Interviewer: The target is a heavy metal transport/detoxification protein from Planctomycetia.

Target sequence: MSLLSRRSLLLAAAALTIAGLGSSVEARAESPAITYTTIQVKSMHCDACAKKIARKLYAIPGVVEVRADVPKNIAYVVPQKDKVLSPKQMWEAVEAAGFPVASLTGPTGTFQTKPR

Starting binder: QLFEILYERYFRGSKGRIRRFFRQNPGLFRLFRRVAERTSSPSEMFRRLARRMEEIERAGLSEEEEMRRMHRAVSREIERNWDLLSYSDLEEP

Modelled complex:
């Protein structure tokens, strides 16, 4: 239980730093933050909003964990080990939940508009 | 506990692929377990999923395609019961 809680906190913290540090960590096999996707949602102001978003993200094959930081309007997506999730699929999943996306940062880059 | 009884009954032994799938997808397993513990028809949920897993295994798919279809099948069962989940259920304990 507490191990999962610590792992979750690490994922959230690492996801928050990817936007600032992701470009500098190529040699760090020990840099798990580069494997997570952070999705800034324009308006995710309540738990029900986060729940709707998580529902759509969990349906994407290869997604093992979805977390949300409602005060910060951020959703975090943890992929299966060695899987690179489609930025387009994740962006579209959040839109399908009814929420516009402001930006998405993952191992393949940062997107300020819907990925191709 | 009823969940463990049904899990062993339907996914024991030769169903190692679904167990490996759940090990690789702990968030989805957590949600599946929670809906299975709360639904009024857990035996039917397990029977439906087990039947689907047999279909997937018989299709002769690559491992990646098989895992993708297992993901969809488990997600569908969770979605059928999504109203049984609260936001706090989406967070790790």
């Amino acid at each position: 239980m507490s191990l999962l809680s610590r792992r979750s906190l690490l994922l959230a913290a690492a996801a928050l730093t990817i936007a600032g540090l992701g470009s500098s960590v190529e040699a760090r096999a020990e840099s798990p933050a580069i494997t997570y996707t952070t999705i800034q949602v324009k308006s995710m102001h309540c738990d029900a909003c986060a729940k709707k978003i998580a529902r759509k993200l969990y349906a994407i094959p290869g997604v093992v964990e979805v977390r949300a930081d409602v005060p910060k309007n951020i959703a975090y997506v943890v992929p299966q080990k060695d899987k690179v999730l489609s930025p387009k699929q994740m962006w579209e999943a959040v839109e399908a939940a009814g929420f516009p996306v402001a930006s998405l940062t993952g191992p393949t880059g940062t997107f300020q508009t819907k990925p191709r | 506990q009823l969940f463990e009884i049904l899990y062993e009954r339907y996914f024991r032994g030769s169903k190692g692929r679904i167990r490996r799938f759940f090990r690789q997808n702990p968030g989805l397993f957590r949600l599946f377990r929670r809906v299975a513990e709360r639904t009024s028809s857990p035996s039917e949920m397990f029977r439906r999923l087990a039947r689907r897993m047999e279909e997937i295994e018989r299709a002769g798919l690559s491992e990646e395609e098989e895992m993708r279809r297992m993901h969809r099948a488990v997600s569908r069962e969770i979605e059928r019961n999504w109203d049984l989940l609260s936001y706090s259920d989406l967070e790790e304990p």

Every structure and outcome here is a computed prediction, not a laboratory measurement.

If I introduce E64D into the binder, does binding go down?

Designer: No, predicted binding holds about steady. Neither acidic side chain makes lasting contact with the target from this helix 5 position. The starting binder remains the running best.

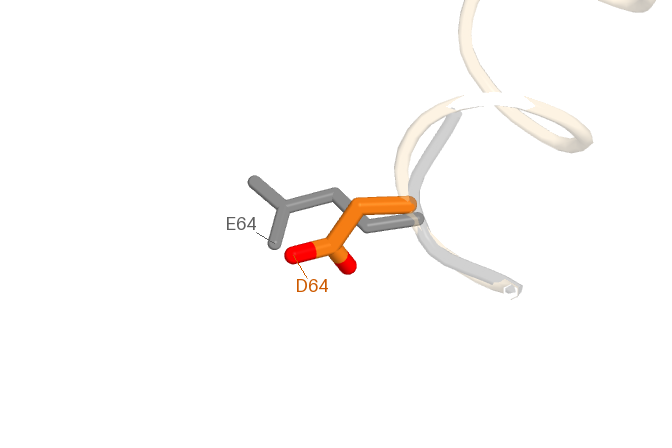
E64D, with the old binder overlaid on the new pose: old side chain gray, new orange, and no target residues (otherwise blue) near enough to draw. Here and below, any dashes link polar atoms that lie close in one sampled model; the text follows the consensus of the predictions, so the two can differ.

Interviewer: Evaluate the effect of G27M with H71Y on affinity.

Designer: Predicted affinity decreases, and the binder has no reliable placement. In helix 3, G27 made a backbone hydrogen bond with target V64; in helix 5, H71 bonded to the backbone of target Y58 and I60. Either larger residue might disrupt these close approaches.

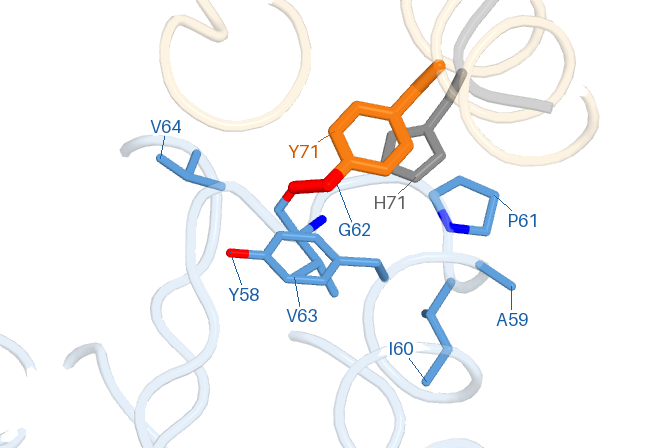
H71Y beside target residues Y58 through V64.

Interviewer: Will the target be bound less tightly after Q24N?

Designer: No, about equally tightly in the prediction. This helix 2 glutamine only grazes target V64 and Q80, and asparagine still brushes V64, so little seems to be at stake.

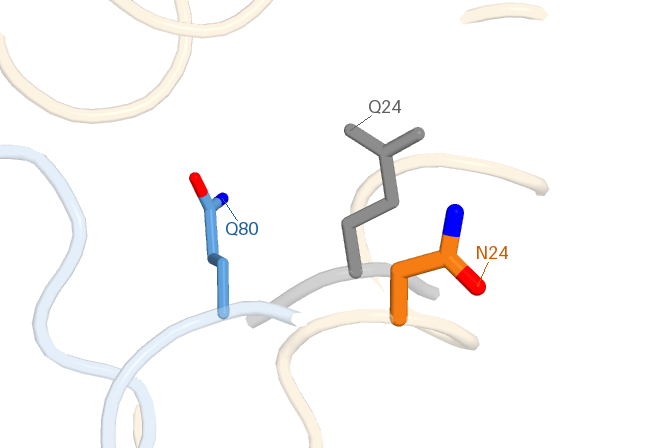
Q24N near target Q80.

Interviewer: How would binding shift if the binder took on E91R and E92P?

Designer: It is predicted to weaken sharply. In the binder's tail, E91 rested against target R67, while E92 sat near the like-charged target E65. The variant's pose is uncertain. Repulsion between arginines is plausible, but this trial cannot separate the substitutions.

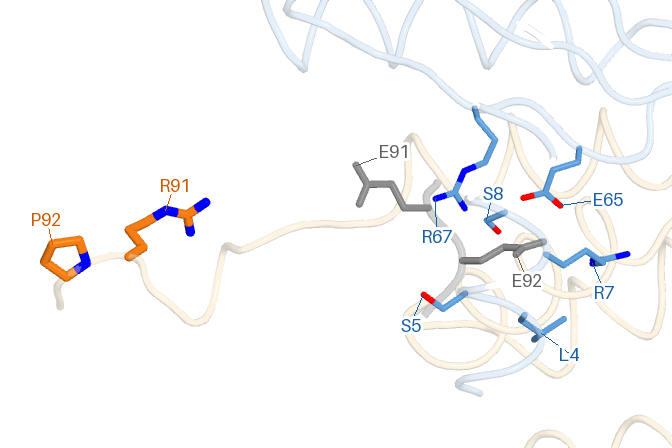
E91R and E92P overlaid on the earlier pose, with target residues including R7, E65 and R67.

Interviewer: How is the thermodynamic favourability of binding affected by W82E?

Designer: Computed favourability falls steeply, and no convincing complex emerges. W82, in helix 5, lay against target K51 and R55. Glutamate complements their charge, but probably cannot replace a broad ring covering their hydrocarbon stems.

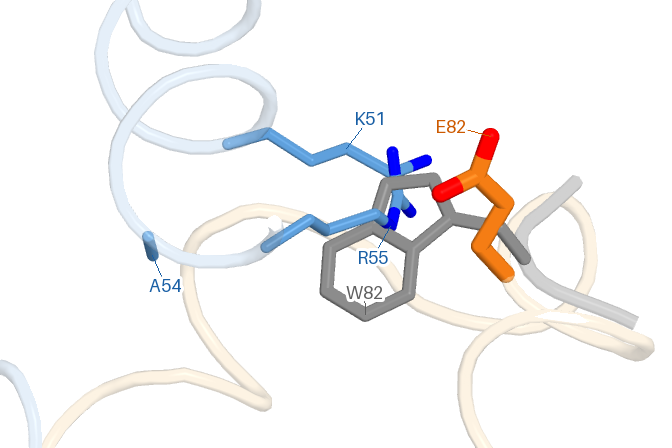
W82E with target K51, A54 and R55.

Interviewer: Does the W82Q variant show enhanced affinity over the running best?

Designer: No, predicted affinity is greatly diminished, again without a dependable pose. Neutral glutamine also fares badly, suggesting that the missing aromatic surface matters more than charge.

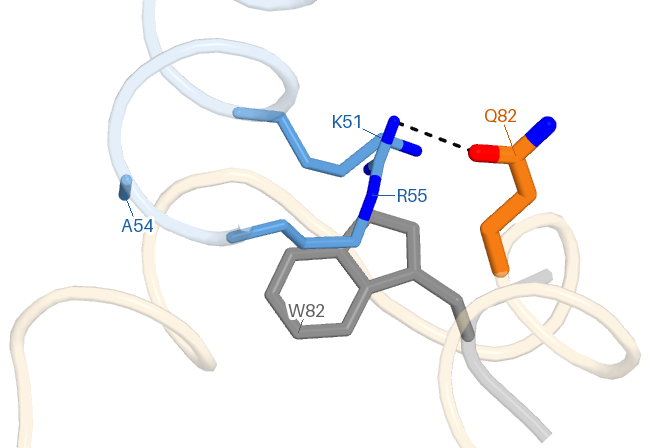
W82Q with target K51, A54 and R55.

Interviewer: So if I introduce M67Y, does binding go down?

Designer: No, predicted binding goes up greatly. Methionine at this helix 5 position had no consistent target contact, whereas tyrosine lies against target G62 and Q80. Glycine has no side chain, which may let the ring settle close to the backbone. This variant becomes the running best.

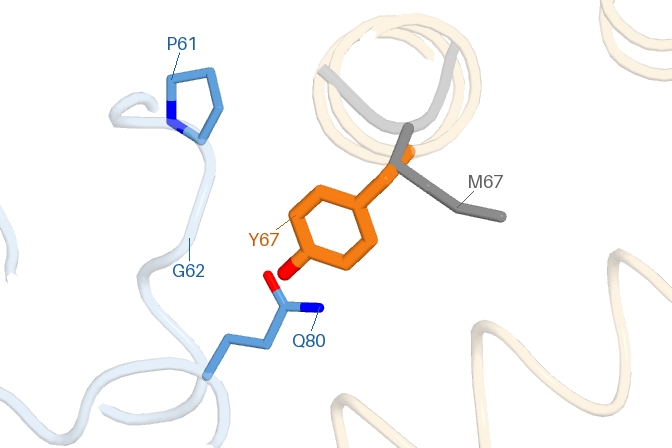
M67Y with target P61, G62 and Q80.

Interviewer: Evaluate the effect of L31F on affinity.

Designer: Predicted affinity decreases sharply. Both leucine and phenylalanine meet target Y58 from helix 3, so the contacts alone don't explain it. The larger, rigid ring may fit poorly.

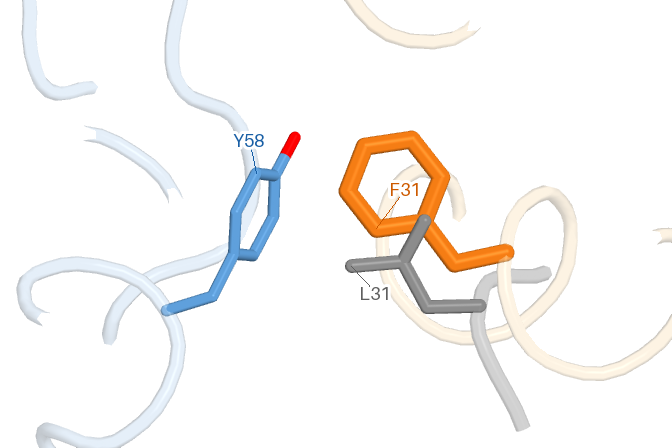
L31F beside target Y58.

Interviewer: Will the target be bound less tightly after D83W and Y87R?

Designer: Yes, far less tightly in the prediction, with no trustworthy placement. D83, in helix 5, only skimmed target K51. The tail's Y87 nestled against target D47, A50 and V70 and hydrogen-bonded to the backbone of A68. Losing that ring is the likelier cause, though it isn't isolated.

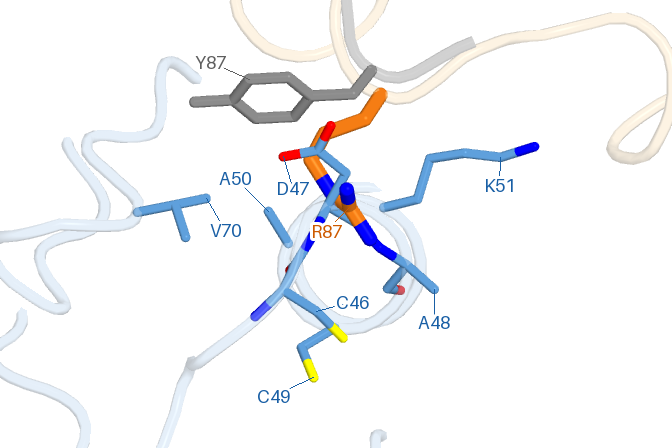
Y87R overlaid on the earlier pose, with target residues including D47, A50 and V70.

Interviewer: How would binding shift with L28I and E92P?

Designer: It is expected to weaken greatly. Isoleucine keeps leucine's contact from helix 3 to target Y58, and proline rests on target R67, which E92 only brushed. These contacts don't account for the loss. Isoleucine's branching near the backbone might suit the helix poorly, but either substitution could be responsible.

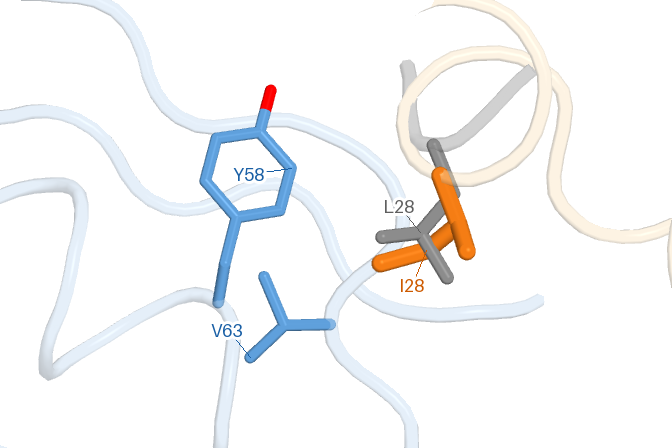
L28I with target Y58 and V63.

Interviewer: How is the favourability of binding affected by Y67M with L85M?

Designer: Computed favourability drops a long way, and the pose becomes uncertain. Removing the tyrosine from target G62 and Q80 undoes an earlier gain and probably contributes. The binder's loop residue L85 bonded to target K51 through its backbone, and the effect of changing its side chain is unclear.

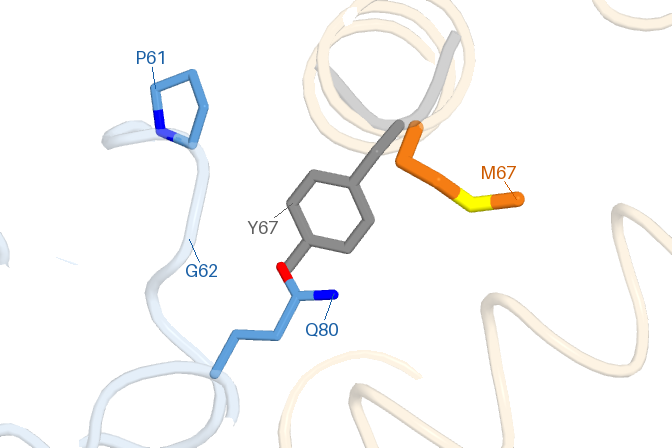
Y67M with target P61, G62 and Q80.

Interviewer: Does the variant with Y7F and P93W show enhanced affinity over the running best?

Designer: No, predicted affinity is diminished. Position 7, in helix 1, has no stable target contact either way. The terminal tryptophan lies against target E65 and R67, where proline only grazed R67, while binder L90 loses contact with target A54. The bulky end may shift the tail, though Y7F could also matter.

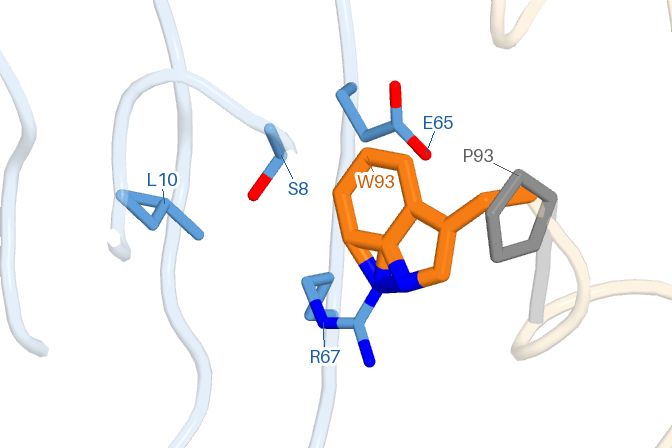
P93W with target S8, L10, E65 and R67.

Interviewer: If I introduce Q24M and Y87S, does binding go down?

Designer: Yes, predicted binding drops sharply. Position 24 trades a glancing touch on target V64 for packing against Q80. Serine at 87 keeps only target D47, losing A50, V70 and the hydrogen bond to A68. That again suggests tyrosine's ring and reach matter, although Q24M accompanies it.

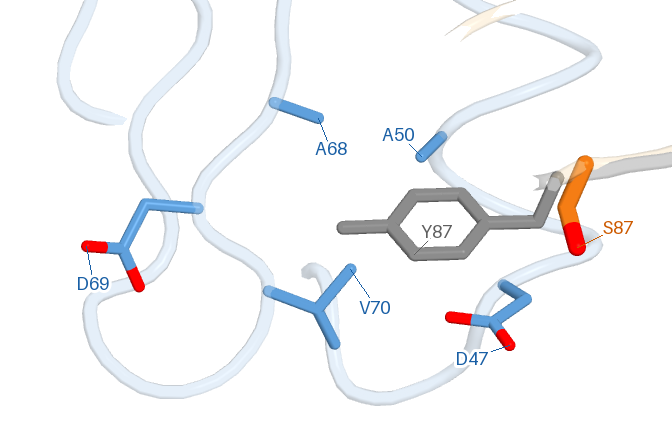
Y87S with target D47, A50, A68, D69 and V70.

Interviewer: Evaluate the effect of Y67E with E79F on affinity.

Designer: Predicted affinity increases, and both enter the running best. E67 replaces the ring's packing with a hydrogen bond to target Q80 and a salt bridge to target K83. In helix 5, F79 gives up a salt bridge with target R55 but still lies against it, and also covers Y58 and A59. Burying that largely nonpolar patch may help, but neither substitution can take sole credit.

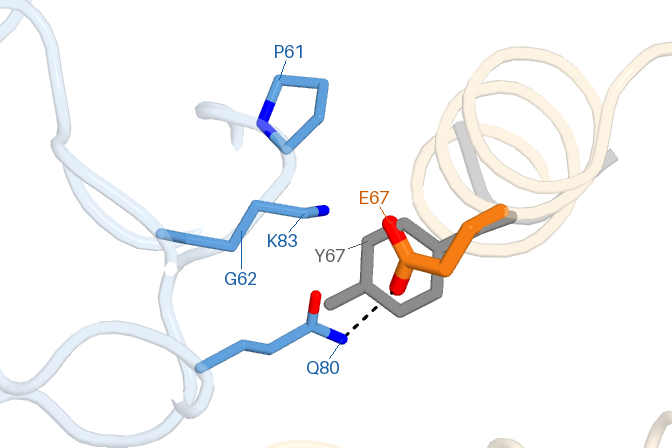
Y67E with target P61, G62, Q80 and K83.

Interviewer: Will the target be bound less tightly after F79E and E91R?

Designer: Yes, far less tightly, as modelled. Glutamate at 79 keeps target R55 but loses Y58 and A59. E91 had hydrogen bonds with target R67 and A68, which arginine hardly reaches. Lost nonpolar packing and a loosened tail could both contribute.

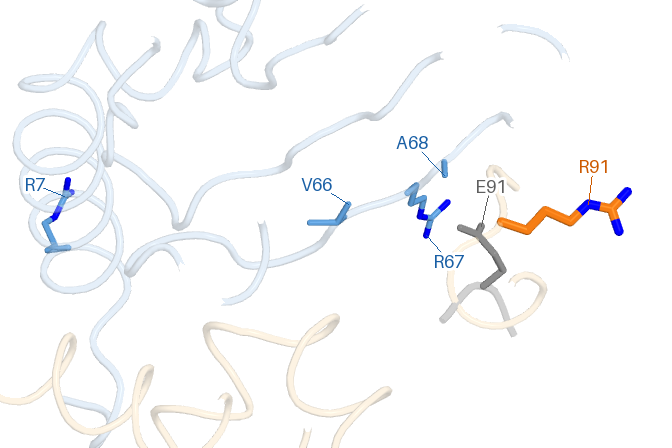
E91R with target R7, V66, R67 and A68.

Interviewer: How would binding shift if the binder took on L31W and E67I?

Designer: It is predicted to weaken greatly, with no settled pose. Isoleucine cannot make glutamate's polar links to target Q80 and K83. Tryptophan may crowd target Y58 where leucine fitted, which would agree with L31F.

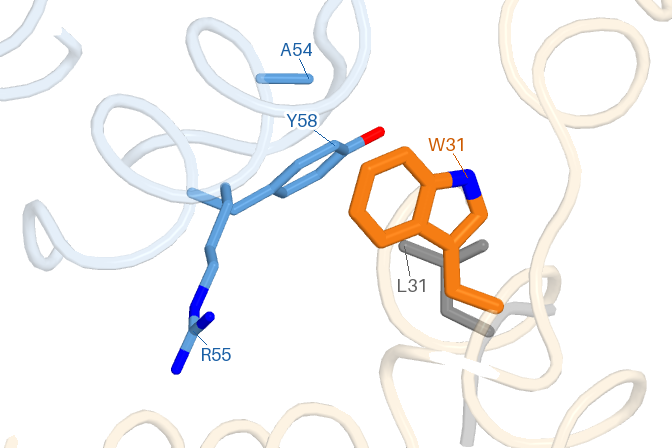
L31W with target A54, R55 and Y58.

Interviewer: How is the favourability of binding affected by E67Y with E92P?

Designer: Computed favourability goes up, and both are kept. Y67 returns to target G62 and Q80, giving up glutamate's polar links. P92 lies against target A68 and D69, where E92 had no lasting contact, and binder Y87 gains a hydrogen bond to the backbone of target V70. Proline may steady the tail, but it also appears in two much poorer variants, so any benefit may depend on its companions.

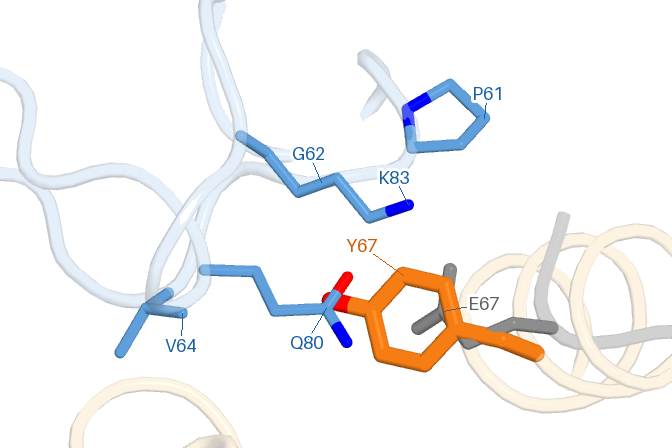
E67Y with target P61, G62, V64, Q80 and K83.

Interviewer: Which design is best overall?

Designer: This one, carrying M67Y, E79F and E92P relative to the start. It is predicted to bind far better than the starting binder, with a confidently modelled interface.

Final sequence: QLFEILYERYFRGSKGRIRRFFRQNPGLFRLFRRVAERTSSPSEMFRRLARRMEEIERAGLSEEEEYRRMHRAVSREIFRNWDLLSYSDLEPP

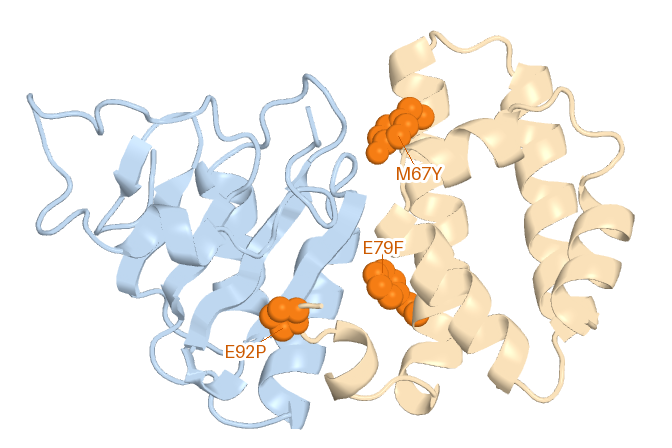
The final complex, with the target pale blue, the binder pale orange, and the M67Y, E79F and E92P side chains as orange spheres.

Interviewer: What does this target want from a binder?

Designer: The predictions favor aromatic rings along helix 5: tryptophan at 82 over target K51, A54 and R55, phenylalanine at 79 over target R55, Y58 and A59, and tyrosine at 67 against target G62 and Q80. Single substitutions support W82 and Y67, though glutamate also appears workable at 67. Binder H71 adds hydrogen bonds to the target's backbone.

In helix 3, they favor keeping glycine at 27 beside target V64 and leucines at 28 and 31 against target Y58, with binder R30 pairing with target E65. In the tail, they favor tyrosine at 87 reaching the backbone of target A68 and V70, glutamate at 91 beside target R67 and, in this combination, proline at 92.

They argue against glutamate or glutamine at 82 and large rings at 31. With less certainty, because the evidence comes from paired substitutions, they also disfavor arginine at 91, extra bulk at 27 or 71, and giving up the ring at 79 or 87.